Interviewer: A methionine on one of the target's helices sits in the middle of this site. The target is an outer membrane lipoprotein BamD-like domain-containing protein from Ignavibacteria, and the binder is a nanobody, numbered sequentially along its chain.

Target: MKSLISIFVVSLIFFGCNSKSPQEYFSEAGINIENQEYKEAVTKLEYIVKEFPESSEAPQSLMKLALIYQSKSIENIRADSSFMKCAFYYGEVFKKYPNSKDAPKALFMSGFINANELHNFTEAKKIYEKFIETYPNDELASSAKNEIENLGVPAEKIIEKKISKKI

Starting binder: QVQLAESGGGLVQPGGSLRLSCSASGGDFDDYIFGWYRQAPGKQRELVASIMNGWSTTTNYADSVKGRFTISRDNVEKRVYLEMNNLKPEDTAVYYCNAVDALDEYWGQGTQVTVSS

Predicted structure:
């Protein structure tokens, strides 16, 4: 009994020798971002999502990943690929963590990036419709409806339409 | 690190069809953006099509191939396809499979497509 407990303790210690918590990785990634060390931040944030998917840091890590690619902070990756990664990470918050506090914003932003940076209007419409279906009472629900109405419409025409309706 | 291998290139007459295949091994297939690029002699490598898996599938096409080419992916078999229809002589190039992860882009060795009478 005691000999088996000792063997088990040694095995557990050995398996945990690279045992930073998700909280530690997340804090270090935040410092990396502050210092513009974006590749290091991405490496840690992806590790959290992969190895600690049940942690509270996992949905937050996806949000930070989306922001890094939205800002095109990874120089080896072309702008269109960066926006595709951005939209992907926002979508993963909704897909994997639909009840997280960030999920409504993330789903909306996935639609927004598709529409405004990638010009994928069909995909943006599908995403905004899913938003309205899933989060009908969210503060962004009226914005999602407005975005659907104005897909592919130049901003000048959108402004003229709003002014005409008020008059 | 992902390894990419293209197949399905060859010689075809104008108006013909080819289907390119790219096998992807290593890494997490679902985490990559996959693409097809092409390079004609003396020209820069250019995007043909890209596909991203996510909540919904997102595709992007060069204007020169819209309506003629279709990109797709098989997440079970770990393959990416390019269906090329109504081929034209200007489609003659080496076609490369591409994968983009968080930090880098990866390339296959390429497959030759020749559209000639």

How do they meet?

Designer: Every structure and outcome here is computed, not measured. That methionine, the target's Met84, lies against the binder's Ile33 and Met52. Binder Trp55 rests on target Phe94, Ile127 and Lys130, while binder Tyr37 and Glu105 engage target Arg78. Each variant changes the template, meaning the best binder so far.

Interviewer: Tell me whether alanine 102 to tyrosine, with aspartate 104 to tryptophan, improves affinity.

Designer: No, predicted affinity drops. In CDR3, Tyr102 keeps the backbone hydrogen bond to the target's Tyr69 and adds contact with its Val42, while Trp104 leans on target Asn76. Those added contacts don't explain the loss.

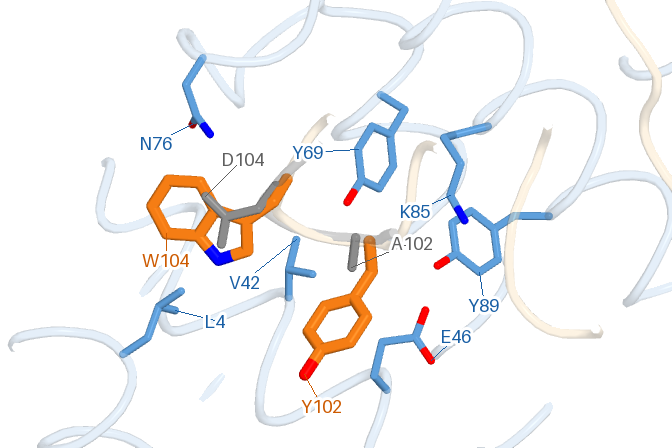
Alanine 102 to tyrosine and aspartate 104 to tryptophan near target Val42, Tyr69 and Asn76, with old side chains gray, new ones orange and target residues blue. Only one of the repeated predictions is pictured each time, with dashes for its possible hydrogen bonds; the text goes by what most predictions agree on, which may be fewer bonds.

Interviewer: Does aspartate 31 to arginine, with glycine 54 to arginine, retain, exceed or fall short of the template's binding?

Designer: It falls far short in the prediction, with no reliable placement. Asp31 in CDR1 grazes the target's Lys85, and Gly54 in CDR2 its Phe88, Glu92 and Lys95. Arginines near those lysines may be repelled.

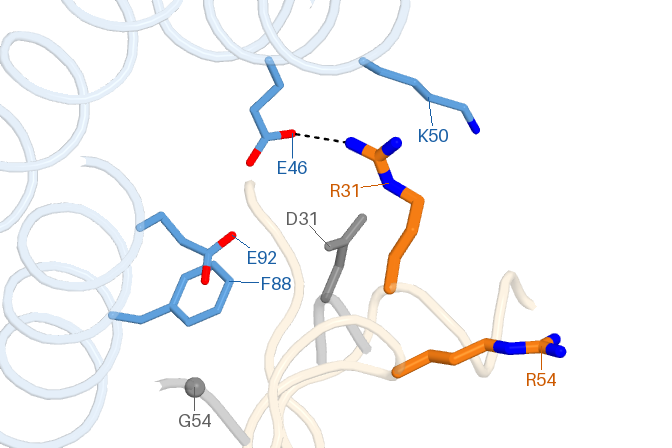
Aspartate 31 and glycine 54 to arginine, with target Lys50, Phe88 and Glu92.

Interviewer: Is glycine 54 to arginine, with aspartate 101 to glutamate, an upgrade?

Designer: No, a large predicted downgrade, again without a trustworthy complex. Asp101 in CDR3 only skims the target's Ile77 and Lys85. Arg54, common to both variants, is suspect but never appears alone.

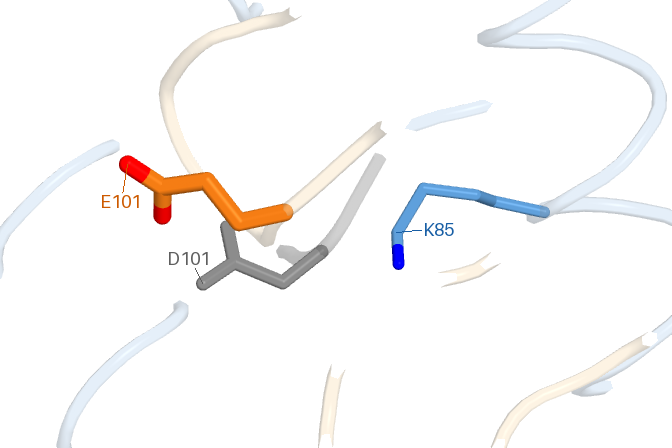
Aspartate 101 to glutamate beside target Lys85.

Interviewer: True or false: valine 100 to tyrosine, with alanine 102 to tryptophan, would favor binding.

Designer: False; it is predicted to disfavor binding strongly, and the placement becomes uncertain. The template's Val100 nestles against the target's Ile77 and Ser81, and its Ala102 against target Glu46. Large rings may not fit there.

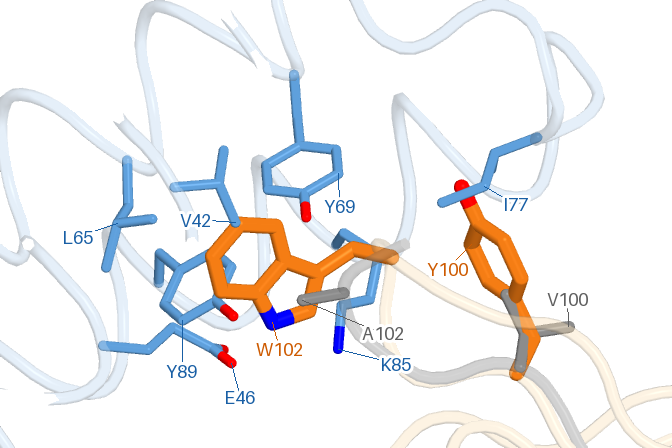
Valine 100 to tyrosine and alanine 102 to tryptophan, laid onto the earlier pose, with target Glu46, Tyr69 and Ile77.

Interviewer: Is threonine 58 to serine, with aspartate 101 to tyrosine, likely to make the binder stickier?

Designer: No, it is expected to be much less sticky. Ser58 in CDR2 firms up a faint contact with the target's Glu123, but Tyr101 merely brushes target Lys85, and binder Val100 loses target Ile77. The ring may displace CDR3.

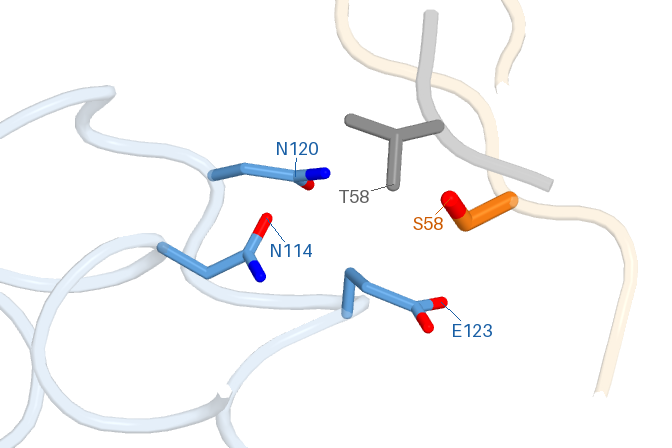
Threonine 58 to serine near target Asn114, Asn120 and Glu123.

Interviewer: Does serine 56 to valine, with aspartate 101 to serine, improve affinity?

Designer: Yes, predicted affinity improves, and this becomes the template. In CDR2, position 56 trades a hydrogen bond to the target's Glu123 for nonpolar contact with its Ile127, which plausibly suits valine. Ser101 still touches only lightly. Binder Trp55 also reaches target Leu107, and binder Leu103 gains a backbone hydrogen bond to target Asn76. Either change could be responsible.

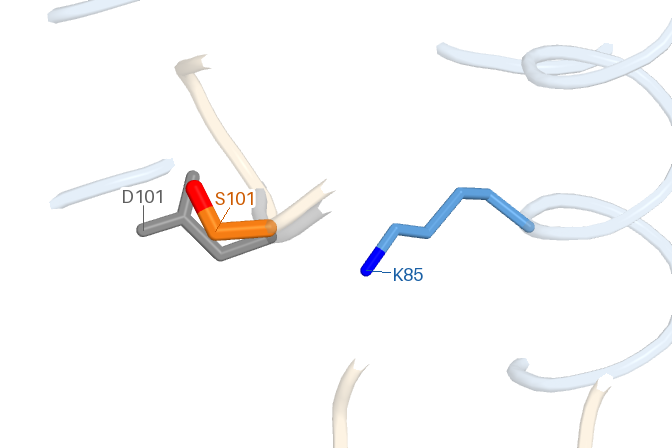
Aspartate 101 to serine beside target Lys85.

Interviewer: How does aspartate 31 to methionine, with alanine 102 to valine, compare with the template?

Designer: Its predicted binding falls far short. Both positions keep their backbone hydrogen bonds, to the target's Lys85 and Tyr69 respectively. Met31 adds target Phe88, and Val102 adds target Val42 and Glu46. The contacts offer no explanation, though every enlargement of Ala102 so far accompanies a loss.

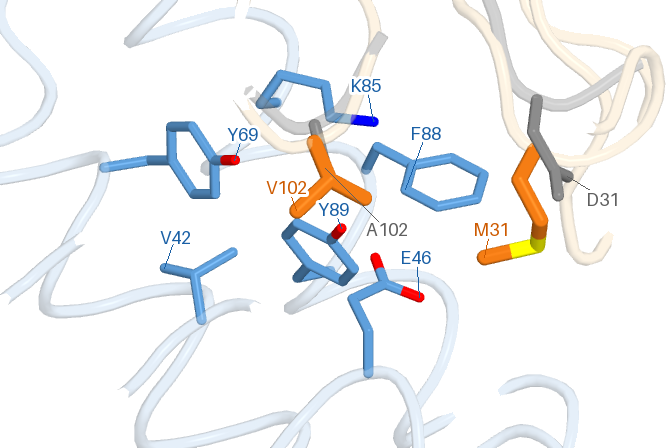
Aspartate 31 to methionine and alanine 102 to valine, with target Val42, Glu46, Lys85 and Phe88.

Interviewer: Is serine 50 to glycine, with isoleucine 51 to phenylalanine, an upgrade?

Designer: No, a predicted downgrade. Gly50 in CDR2 gives up serine's contact with the target's Met84, and Phe51 hardly reaches it, like isoleucine before. Binder Glu105 gains a hydrogen bond to target Ser81, but binder Asp31 and Leu103 lose their backbone bonds, suggesting a shifted fit.

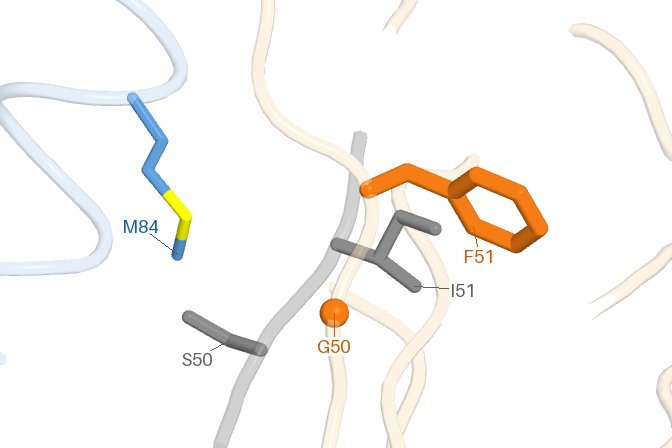
Serine 50 to glycine and isoleucine 51 to phenylalanine near target Met84.

Interviewer: True or false: glycine 54 to proline, with tryptophan 55 to phenylalanine, would favor binding.

Designer: False; modelled binding suffers greatly. Trp55 spreads across the target's Gly91, Phe94, Lys95, Leu107, Ile127 and Lys130, whereas Phe55 keeps only Lys95, and Pro54 makes no lasting contact. Proline restricts the backbone and may pull the ring away, so phenylalanine alone can't be judged.

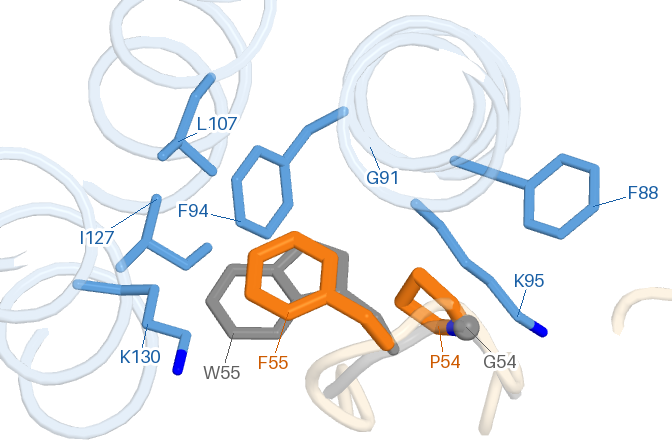
Glycine 54 to proline and tryptophan 55 to phenylalanine, with target Phe94, Lys95, Leu107 and Ile127.

Interviewer: Would isoleucine 33 to arginine, with threonine 58 to glutamine, make it stickier?

Designer: No, the prediction is far less sticky, with no dependable arrangement. Ile33 in CDR1 fits against the target's Ser81, Met84 and Lys85, so arginine would put positive charge beside a methionine and a lysine. That could be costly, though Gln58, replacing a marginal contact, may contribute.

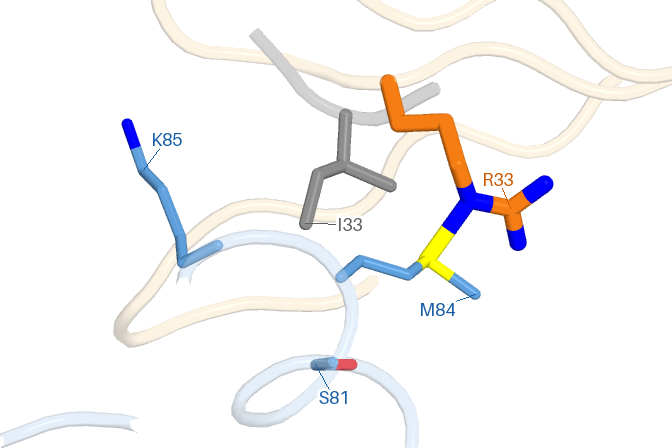
Isoleucine 33 to arginine, with target Ser81, Met84 and Lys85.

Interviewer: Tell me whether threonine 58 to tryptophan, with serine 101 to leucine, raises affinity.

Designer: No, computed affinity drops sharply. Trp58 reaches the target's Ala87 and Ile127, while Leu101 stays peripheral. Contacts appear elsewhere, but binder Val56 loses target Ile127 and binder Asp31 loses its backbone bond. Tryptophan may be crowding out its neighbor.

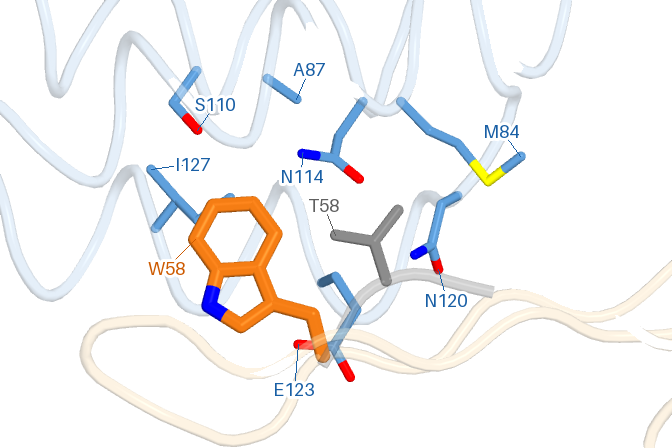
Threonine 58 to tryptophan, with target Met84, Ala87 and Ile127.

Interviewer: Does aspartate 31 to glutamate, with isoleucine 33 to leucine, retain, exceed or fall short of the template's binding?

Designer: It roughly retains the predicted binding, so the template stays. Glu31 loses the backbone bond to the target's Lys85, and Leu33 keeps target Ser81 and Met84 but not Lys85. Binder Asn60 picks up Met84 as binder Ser50 releases it. These conservative changes seem to reshuffle contacts evenly.

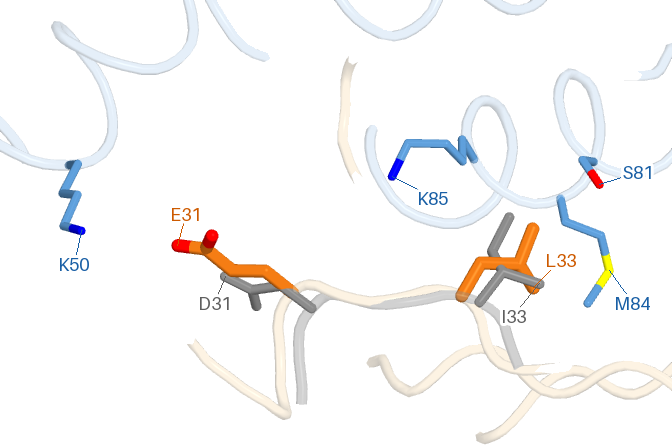
Aspartate 31 to glutamate and isoleucine 33 to leucine, with target Lys50, Ser81, Met84 and Lys85.

Interviewer: Is isoleucine 51 to leucine, with tryptophan 55 to tyrosine, an upgrade?

Designer: Yes, a predicted upgrade, and both carry forward. Leu51 still only grazes the target's Met84. Tyr55 keeps target Gly91, Phe94, Leu107 and Ile127 while releasing the lysines. Binder Val56 gains target Glu123, and binder Thr58 and Asn60 hydrogen-bond to target Asn114 and Asp80 respectively. The smaller ring may let CDR2 settle, though leucine could share the credit.

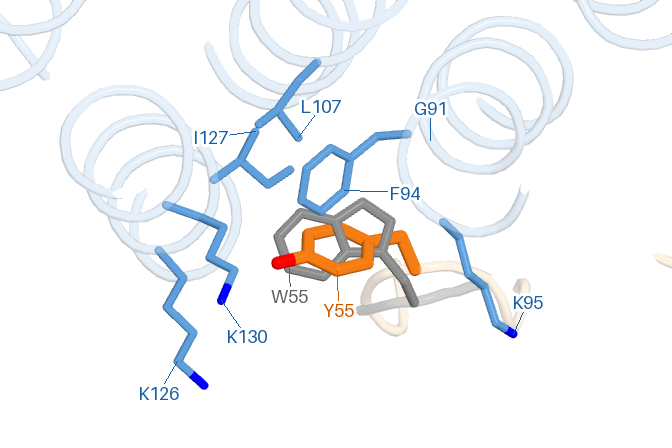
Tryptophan 55 to tyrosine, with target Gly91, Phe94, Leu107 and Ile127.

Interviewer: True or false: glycine 54 to tyrosine, with serine 101 to alanine, would favor binding.

Designer: False; predicted binding is much weaker. Tyr54 meets the target's Phe88 and Gly91 and hydrogen-bonds to its Asn114, while Ala101 remains marginal. However, binder Thr58 leaves target Met84, and binder Ile33 leaves target Ser81. With arginine and proline also faring poorly, the loop may need glycine's smallness or flexibility.

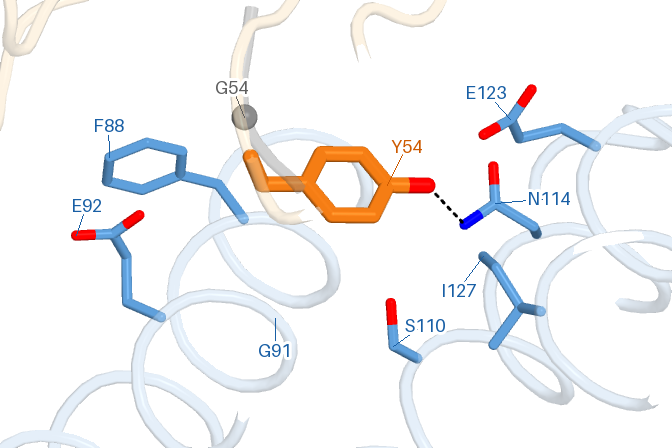
Glycine 54 to tyrosine, with target Phe88, Gly91 and Asn114.

Interviewer: Is aspartate 28 to asparagine, with serine 50 to isoleucine, likely to be stickier?

Designer: No, it is expected to be less sticky. Neutral Asn28 in CDR1 forfeits aspartate's salt bridge with the target's Lys50. Ile50 touches target Met84 as serine does, but binder Asn60 loses its bond to target Asp80. Either loss could matter.

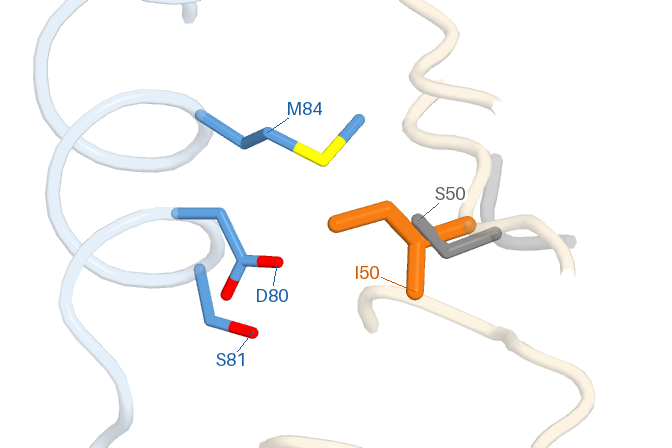
Serine 50 to isoleucine, with target Asp80, Ser81 and Met84.

Interviewer: Does aspartate 31 to phenylalanine, with threonine 58 to isoleucine, improve affinity?

Designer: Yes, predicted affinity improves, giving a new template. Phe31 keeps the backbone bond to the target's Lys85 and adds contact with its Val49, Lys50, Phe88 and Tyr89. Ile58 gives up the bond to target Asn114 but covers target Met84, Ala87 and Phe88. Both probably bury nonpolar surface, flanking the same phenylalanine.

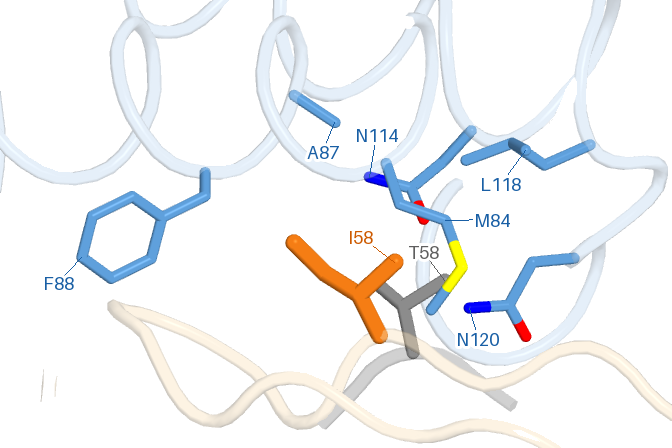
Threonine 58 to isoleucine, with target Met84, Ala87, Phe88 and Asn114.

Interviewer: How does phenylalanine 31 to leucine, with glutamate 105 to leucine, compare with the template?

Designer: Its predicted binding falls short. Leu31 keeps the backbone bond and the target's Phe88, but loses target Val49, Lys50 and Tyr89. Leu105 in CDR3 drops glutamate's faint contacts with target Asn76 and Arg78, and binder Asp28 loses its salt bridge. Leucine, like methionine earlier, seems unable to span the patch that the ring covers.

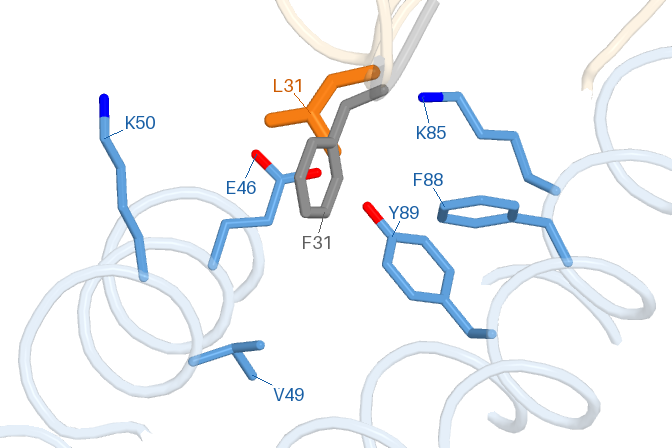
Phenylalanine 31 to leucine, with target Val49, Lys50, Phe88 and Tyr89.

Interviewer: Which design comes out best overall?

Designer: The template carrying Phe31, Leu51, Tyr55, Val56, Ile58 and Ser101. Its predicted binding is far better than the starting binder's, and its modelled interface is confident.

Final binder: QVQLAESGGGLVQPGGSLRLSCSASGGDFDFYIFGWYRQAPGKQRELVASLMNGYVTITNYADSVKGRFTISRDNVEKRVYLEMNNLKPEDTAVYYCNAVSALDEYWGQGTQVTVSS

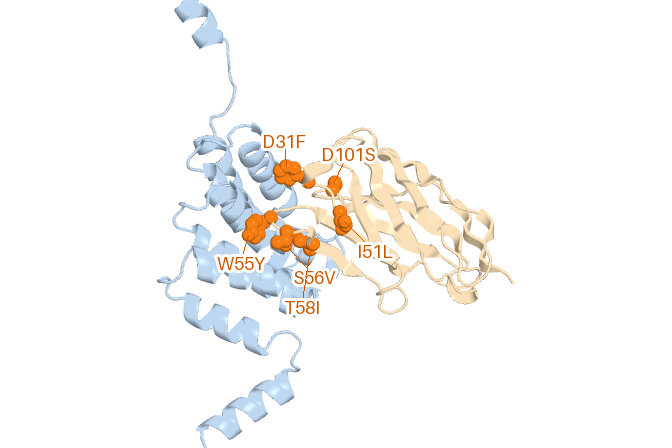
The final complex, with the target pale blue, the binder pale orange and side chains differing from the start as orange spheres.

Interviewer: What does this target want from a binder?

Designer: The predictions favor nonpolar cover around the target's Met84 and Phe88, supplied by binder Ile33, Met52 and Ile58, with an aromatic ring at 31 reaching target Val49 and Tyr89. They also favor tyrosine at binder 55 against target Phe94, Leu107 and Ile127, with valine beside it at 56.

Polar contacts complete the modelled interface: binder Asp28 with target Lys50, binder Tyr37 with target Arg78, and binder Asn60 with target Asp80. In CDR3, binder Val100 and Leu103 add nonpolar contact, while Ser101 and Ala102 bond through their backbones.

Because the changes come in pairs, individual preferences remain inferences. Still, the predictions favor keeping the binder's Ser50, Gly54 and Ser101, and avoiding arginine at 31 or 33, tryptophan at 58, and extra bulk from 100 to 102.